# Designing a minibinder against a BspA family leucine-rich repeat protein

The target was a BspA family leucine-rich repeat surface protein from Coriobacteriia, possibly a single domain of it.

Target sequence: MPAIGLPSAIRTACMFRGCRSLTSLDMAGYDLHSAVDLHHMFSECWKLEQVGASTWNIPRASDVNKMFFDCQNLHEDLRHWQLTHLILADGFSLNSPGILVPDGIDNASIRRDR

Starting binder sequence: SEEERLANVFYDAGEFVYEQQQKGGLSDEQANLLPHLILKGFKALQSGDLEKARKAAEEVKALVKEYKAQ

This is the structural model for those sequences.
Amino acid sequence: MPAIGLPSAIRTACMFRGCRSLTSLDMAGYDLHSAVDLHHMFSECWKLEQVGASTWNIPRASDVNKMFFDCQNLHEDLRHWQLTHLILADGFSLNSPGILVPDGIDNASIRRDR
Amino acid sequence: SEEERLANVFYDAGEFVYEQQQKGGLSDEQANLLPHLILKGFKALQSGDLEKARKAAEEVKALVKEYKAQ
């Protein structure tokens, strides 16, 4: 199987981590169907205002630790995401007040440490 | 494969952006430009448009080289 001919062959973990000056990316409808590991994908994108995450289909996502950590300006409504294979979600949207997430995801992240 | 080689160019550029942002090594304009080119490259790979992906990779490599020299 060609490693790059499938979306899961493209590494998504940390993909845009630390892009502190980035104001927008157009990833609406981007094919993430096979993505499993998305930890830190947009971590510390301080100025990012939109990425189109509300449109994503990520049925296999398992590790979303800090995926949107410290995205201070990002506004995404993710309440409809169905993360049925979720394992790790620590700090998923910590310091990201404009992100609306399913109730269970925040509880899992917070219960791990305080 | 050529797709894997091209993807690695974009991965390396992303790591370069992260590293530089930790120490203030890029202007806001520079740090905003590279992620868009990286995404353009990944979109080209996802669609199978290798010519576009090659062009994006050359642009990304040139900018990374330029920014490392500043």

All structures and binding changes described here were predicted by computer, not measured in the lab.

## 1. Q46S

The Q46S variant showed greatly reduced predicted binding compared with the starting design, which remained the baseline. On binder helix 2, Q46 had rested against target Y30 and D31 and hydrogen-bonded to the D31 backbone. Serine lost these contacts and only grazed target L6. It is polar like glutamine, but was probably too short to fill the same role.

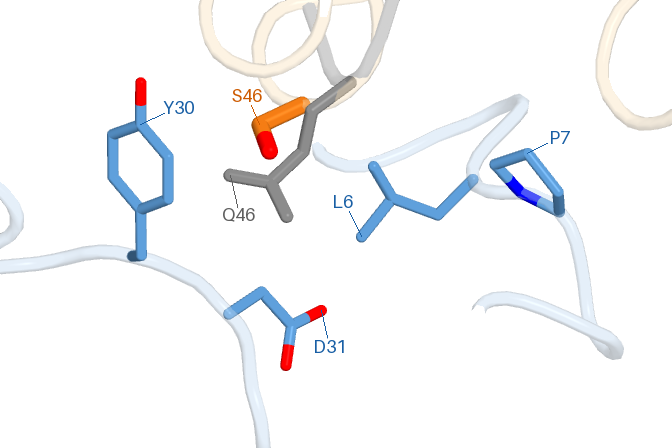
Q46S is shown near target L6, P7, Y30 and D31, with the old side chain gray, the new one orange and target residues blue. Each close-up shows one of several predicted models, with close polar atoms joined by dashes; some don't hold up in repeat predictions, and the text doesn't count them.

## 2. E15D

For E15D, the prediction was essentially no change in binding, and the baseline was kept. Neither acidic residue at this helix 1 position made a lasting contact with the target, so shortening the side chain plausibly cost little. Elsewhere, binder Y18 and Q21 gained hydrogen bonds to target R17 and the G18 backbone, respectively, while binder Q22 lost its bond to target R20.

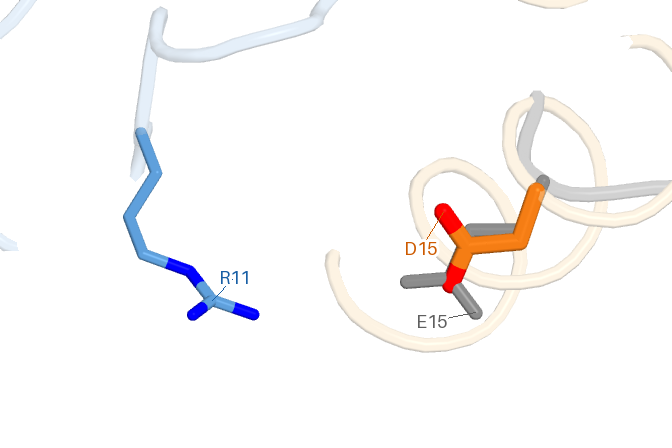
E15D is shown with target R11.

## 3. F42W

Relative to the baseline, F42W was predicted to bind worse, and it was dropped. F42, on helix 2, had lain against the hydrophobic target residues I10 and M15. Tryptophan touched A9, I10 and Y30 instead, and the binder settled in a different position. Binder Y11 lost its hold on target R11, while binder Y18 traded target R17 for R11 and A13. The larger ring apparently fitted only by disturbing other contacts.

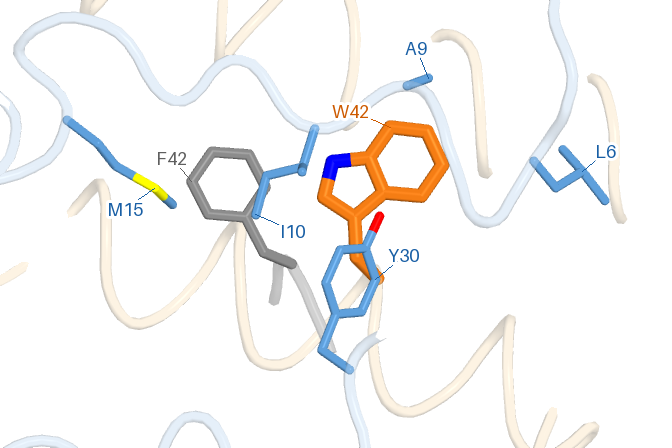
F42W is shown among target L6, A9, I10, M15 and Y30.

## 4. Y18W

With Y18W in place, modelled binding was weaker than for the baseline, which stood. Y18, on helix 1, had covered target R17 and G18. Tryptophan kept both and also reached target E44, while binder I38 gained contact with target F16. These contacts did not explain the decline: touching more of a target need not mean fitting it better.

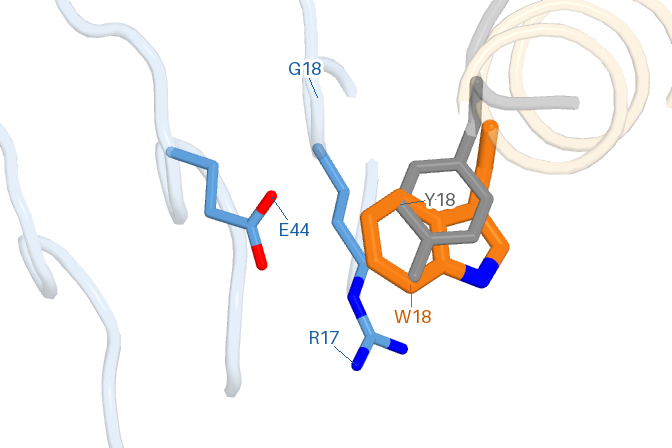
Y18W is shown beside target R17, G18 and E44.

## 5. G14M

The G14M variant showed improved predicted binding and became the baseline. Glycine at this helix 1 position had made no consistent target contact, whereas methionine reached target F16. A flexible, nonpolar side chain suits an aromatic surface, and replacing glycine also tends to stabilize a helix; either could have helped. Meanwhile, binder Q21 exchanged its contact against target R20 for a hydrogen bond to the G18 backbone, and binder F42 lost touch with target I10.

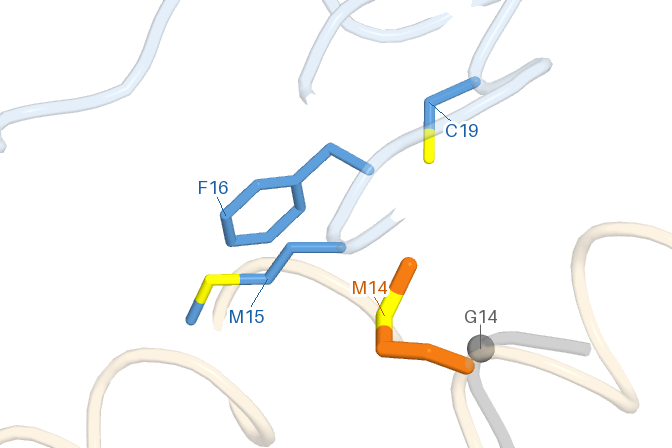
G14M is shown near target M15, F16 and C19.

## 6. Q22R/D28T

For Q22R/D28T, the computed result was better binding, and both mutations joined G14M in the baseline. Position 22, on helix 1, only brushed target R20 before and after. On helix 2, D28 had hydrogen-bonded to target S21 and formed a salt bridge with target K47, while threonine merely skimmed S21.

The new contacts arose elsewhere. Binder N32 bonded to the target T23 backbone, binder F42 regained target I10, and binder Q21 leaned on target G18 in place of bonding to it. That rearrangement may have outweighed the lost salt bridge, but neither mutation could be credited alone.

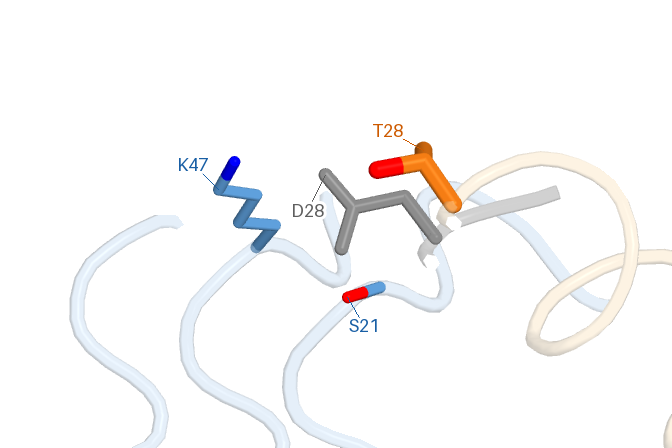
D28T is shown with target S21 and K47.

## 7. Q46L

Relative to the new baseline, Q46L was expected to bind far worse, and it was discarded. Leucine kept glutamine's contact with target Y30 and added I10, but lost D31, including the backbone hydrogen bond. Its side chain has no polar group to supply that bond, and hydrophobic contact seemed a poor substitute.

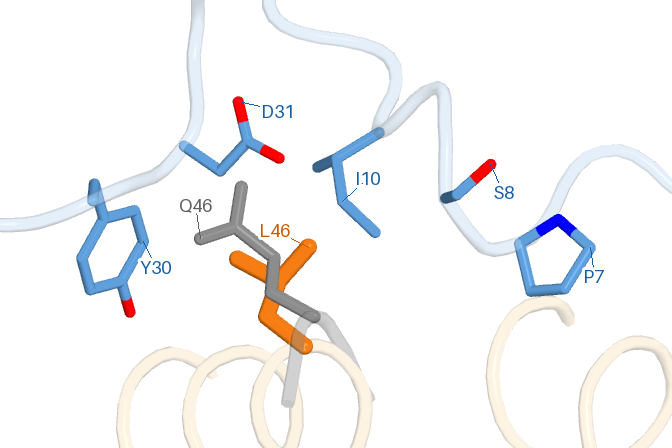
Q46L is shown near target P7, S8, I10, Y30 and D31.

## 8. Q46S

With Q46S in place on the updated baseline, predicted binding was again much weaker, so glutamine stayed. This time serine did hydrogen-bond to the target D31 backbone, but it lacked glutamine's close fit against Y30 and D31. New contacts from binder A7 and Y11 to target A9 did not compensate. Together with the leucine candidate, this suggested that position 46 needed both length and a polar tip.

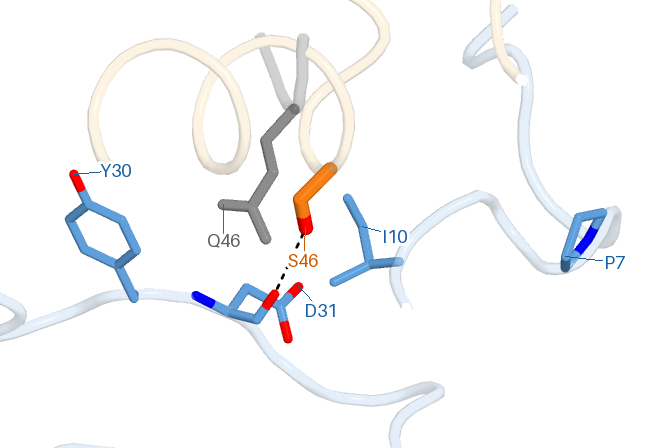
Q46S is shown near target P7, I10, Y30 and D31.

## 9. Y18Q/G48K

The Y18Q/G48K variant showed sharply reduced binding in the prediction, and neither mutation was kept. Glutamine replaced tyrosine's coverage of target R17 and G18 with hydrogen bonds to the backbone of target C14 and M15. Position 48, in a binder loop, had no persistent target contact as glycine or lysine. Losing the ring was a plausible cause, but so was losing a flexible loop glycine, and this candidate could not separate them.

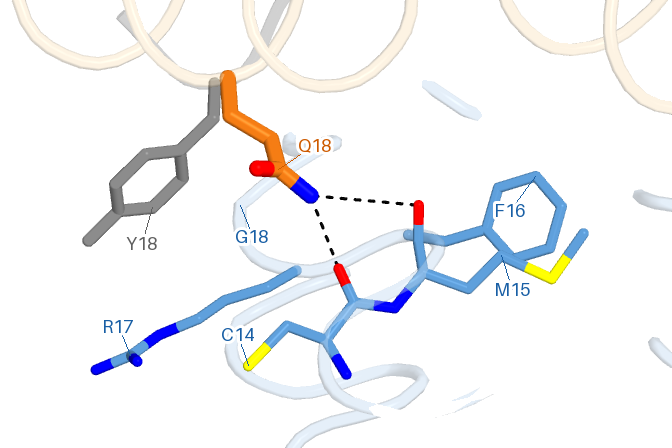
Y18Q is shown beside target C14, M15, F16, R17 and G18.

## 10. P35F

For P35F, the prediction was a large step down from the baseline, which was retained. P35, on helix 2, had nestled against target F16 and L22. With phenylalanine, the binder could not be placed reliably, so no new contacts could be read. The bulky ring may have been too large for a space that suited compact proline.

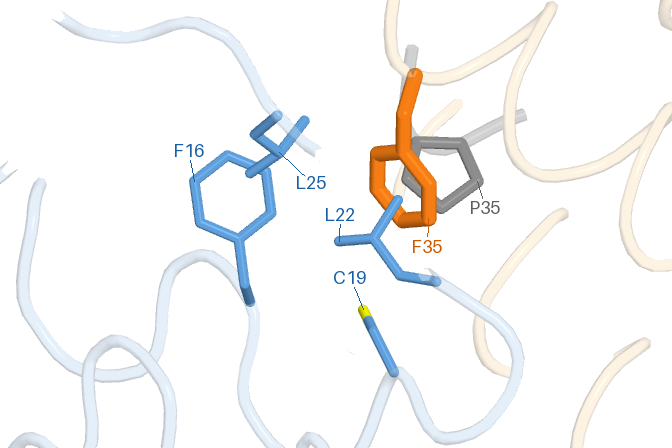
P35F is shown with target F16, C19, L22 and L25.

## 11. Y11L

Relative to the baseline, Y11L was predicted to bind much worse, and it was set aside. Y11, on helix 1, had lain against target I10 and R11 and hydrogen-bonded to the R11 backbone. Leucine still touched R11 but lost I10 and the bond. A new salt bridge from binder E15 to target R11 did not make up the difference. Tyrosine's combination of a broad ring and a hydroxyl probably mattered here.

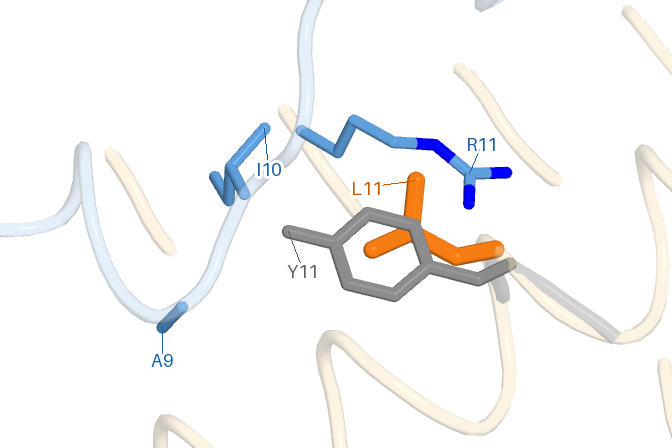
Y11L is shown near target A9, I10 and R11.

## 12. H36L

With H36L in place, computed binding was far weaker, and the baseline held. H36, on helix 2, had hydrogen-bonded to the target S24 backbone and rested on L25. Leucine touched target L22 instead, and the binder moved. On helix 1, Y11 lost its bond to target R11, Y18 left target R17, and Q21 left target G18. Histidine's polar ring may therefore have helped to align the whole binder.

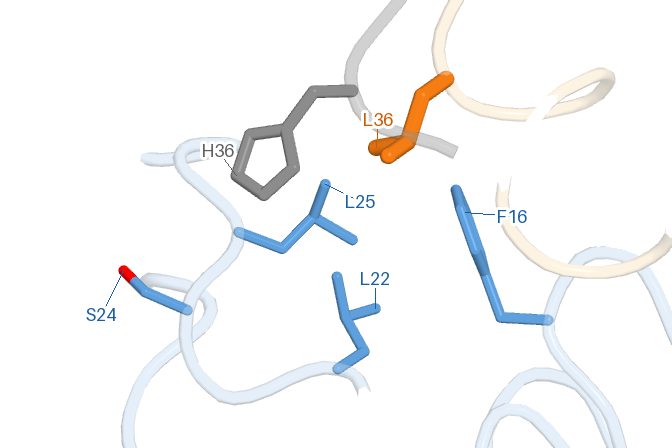
H36L is shown among target F16, L22, S24 and L25.

## 13. K43V/G48S

The K43V/G48S variant showed much poorer predicted binding and was not carried forward. K43, on helix 2, had lain along target Y30 and hydrogen-bonded to the D26 backbone. Valine kept only the Y30 contact, and binder Q46 lost its close fit against target D31. Loop position 48 still made no regular target contact. The missing lysine bond was a likely contributor, although the paired mutation left this uncertain.

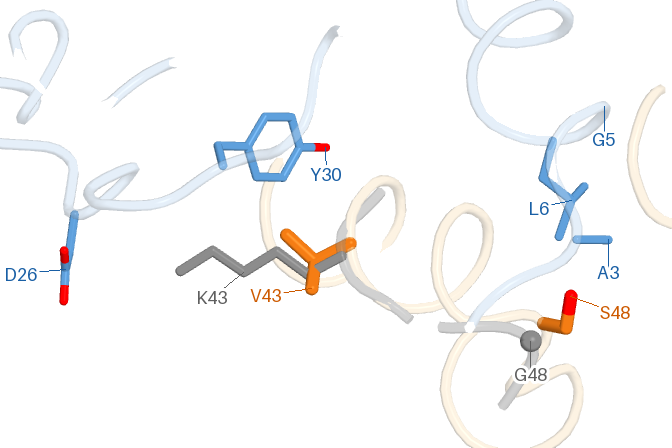
K43V/G48S is shown with target A3, G5, L6, D26 and Y30.

## 14. K43M

For K43M, the modelled outcome was a steep fall in binding, leaving the baseline unchanged. Methionine resembles lysine's long stem without its charged amine. It preserved the contact with target Y30 but lost the hydrogen bond to the D26 backbone. This single mutation made a cleaner case that the amine was important.

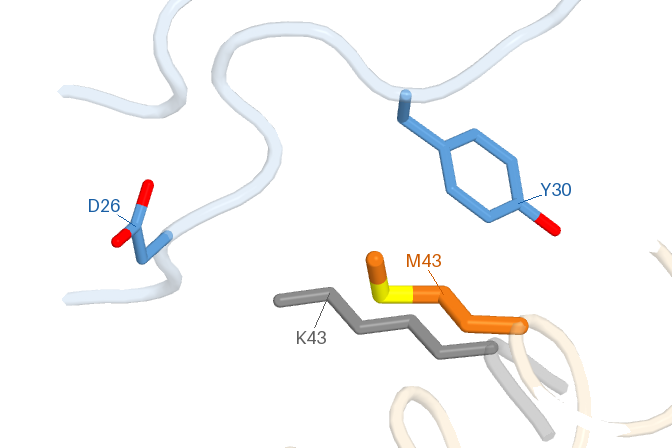
K43M is shown beside target D26 and Y30.

## 15. Y18L

Relative to the baseline, Y18L was expected to bind far worse, so tyrosine was retained. Leucine touched target R17 but no longer covered G18. Binder L39 also lost target F16, while binder K43 gained a salt bridge to target D26. Glycine leaves the backbone exposed, and a flat ring probably lay over target G18 better than branched leucine could.

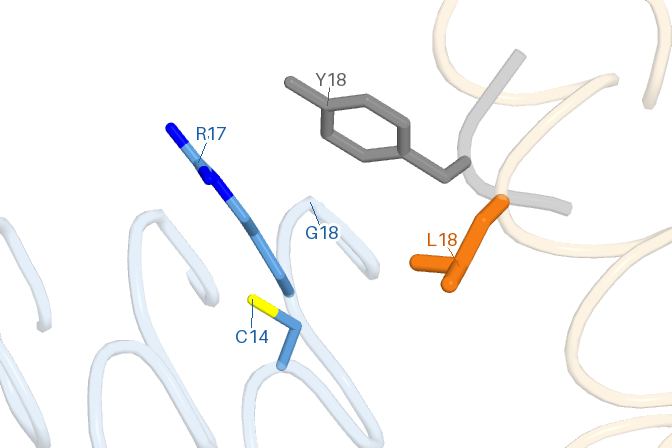
Y18L is shown near target C14, R17 and G18.

## 16. Q21E

With Q21E in place, predicted binding was stronger, and the mutation entered the baseline. Q21, on helix 1, had simply leaned against target G18. Glutamate hydrogen-bonded to the backbone of target R20 and S21, and to the S21 side chain. Binder F42 also gained contact with target Y30. A carboxylate readily accepts hydrogen bonds from backbone NH groups and hydroxyls, which likely explained its fit to this loop.

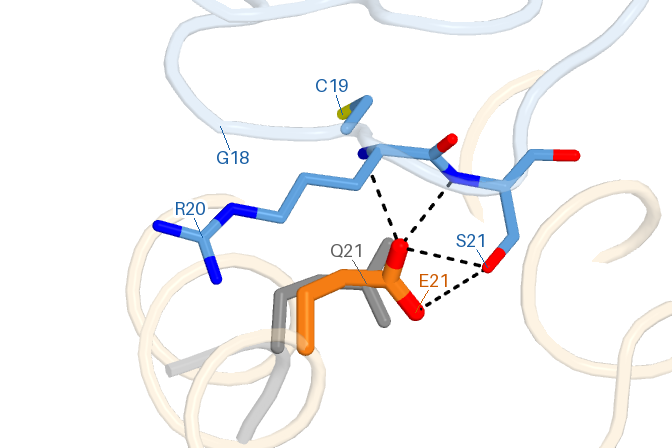
Q21E is shown beside target G18, C19, R20 and S21.

## 17. Y18R/R22K

The Y18R/R22K variant showed reduced predicted binding against the updated baseline and was dropped. Arginine at position 18 kept target R17 and bonded to the M15 backbone, but gave up G18. Binder R22 had sat close to the like-charged target R20, which lysine only grazed. Binder L39 and L45 lost target F16 and I10, respectively. Those hydrophobic losses may have outweighed the new polar contacts, though neither mutation could be singled out.

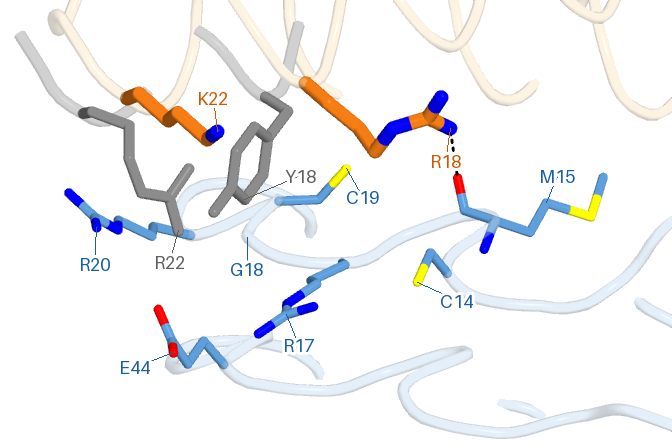
Y18R/R22K is shown with target C14, M15, R17, G18, C19, R20 and E44.

## 18. R22S/N32P

For R22S/N32P, the prediction was a large loss of binding, and both mutations were discarded. Serine removed the positive charge near target R20 and made only faint contact there. N32, on helix 2, had touched target L22 and hydrogen-bonded to the S21 backbone and to both backbone and side chain of T23. Proline kept only a glancing contact with L22. Further along, binder H36 lost target L25, and binder L39 and F42 lost target Y30. Proline lacks asparagine's side-chain amide and can distort a helix, making it the likelier cause, though it was not tested alone.

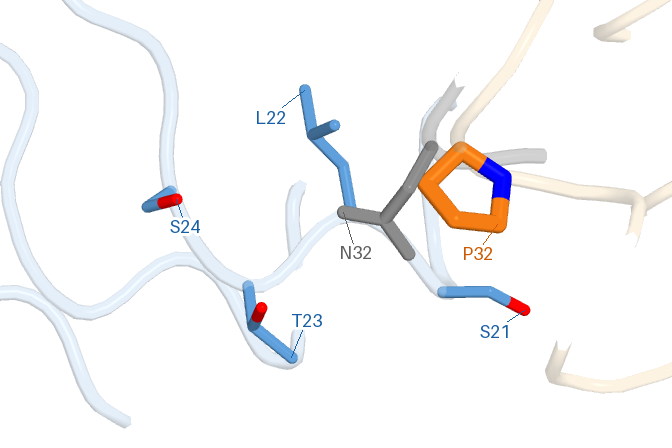
N32P is shown beside target S21, L22, T23 and S24.

## 19. P35Q

Relative to the baseline, P35Q was predicted to bind far worse, and proline stayed. Glutamine kept target F16 but exchanged L22 for C19, and the binder changed position. Binder M14 moved from target F16 to M15, N32 lost its bond to the target S21 backbone, and H36 lost target L25. As with phenylalanine, a larger side chain seemed not to fit here.

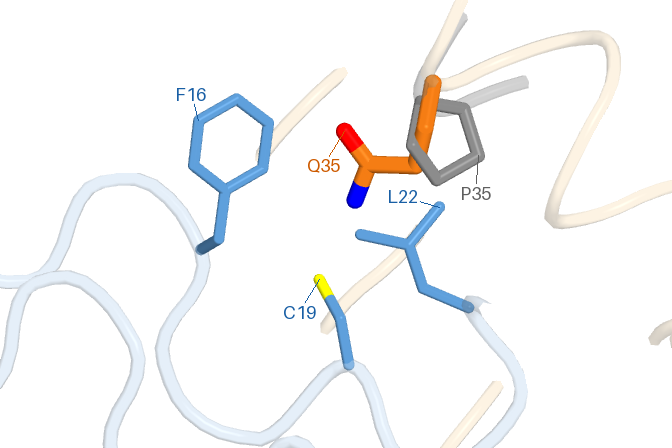
P35Q is shown near target F16, C19 and L22.

## The final design

The best design carried G14M/Q21E/Q22R/D28T. Its interface was modelled with confidence, and it was predicted to bind far better than the starting design.

Final binder sequence: SEEERLANVFYDAMEFVYEQERKGGLSTEQANLLPHLILKGFKALQSGDLEKARKAAEEVKALVKEYKAQ

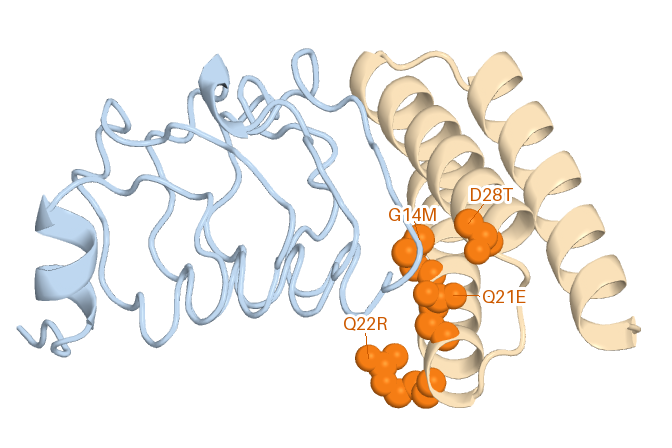
The final complex is shown with the target pale blue, the binder pale orange and the side chains that differ from the start as orange spheres.

## What this target wants from a binder

The predictions favored two helices presenting a close-fitting hydrophobic surface to the target's loops. On the binder, this meant methionine at 14 against target F16, compact proline at 35 against F16 and L22, and phenylalanine at 42 against I10, M15 and Y30. Binder L39, touching target F16, L25, M27 and Y30, and binder L45, touching target I10, also contributed contacts but were never varied. Tyrosine was preferred at 18, over target R17 and G18.

They also favored polar side chains that reached the target's backbone. Binder Y11 bonded to target R11, E21 to R20 and S21, N32 to S21 and T23, H36 to S24, K43 to D26, and Q46 to D31. Most of these also lay against a target side chain, so shape and polarity seemed to matter together. R22 and T28 were supported only as a pair, and position 15 tolerated either acidic residue.

The predictions argued against nonpolar replacements at 11, 36, 43 and 46, a short side chain at 46, larger residues at 35, tryptophan at 18 or 42, loss of the ring at 18, and probably proline at 32. Above all, they favored adding contacts while keeping the existing backbone hydrogen bonds in place.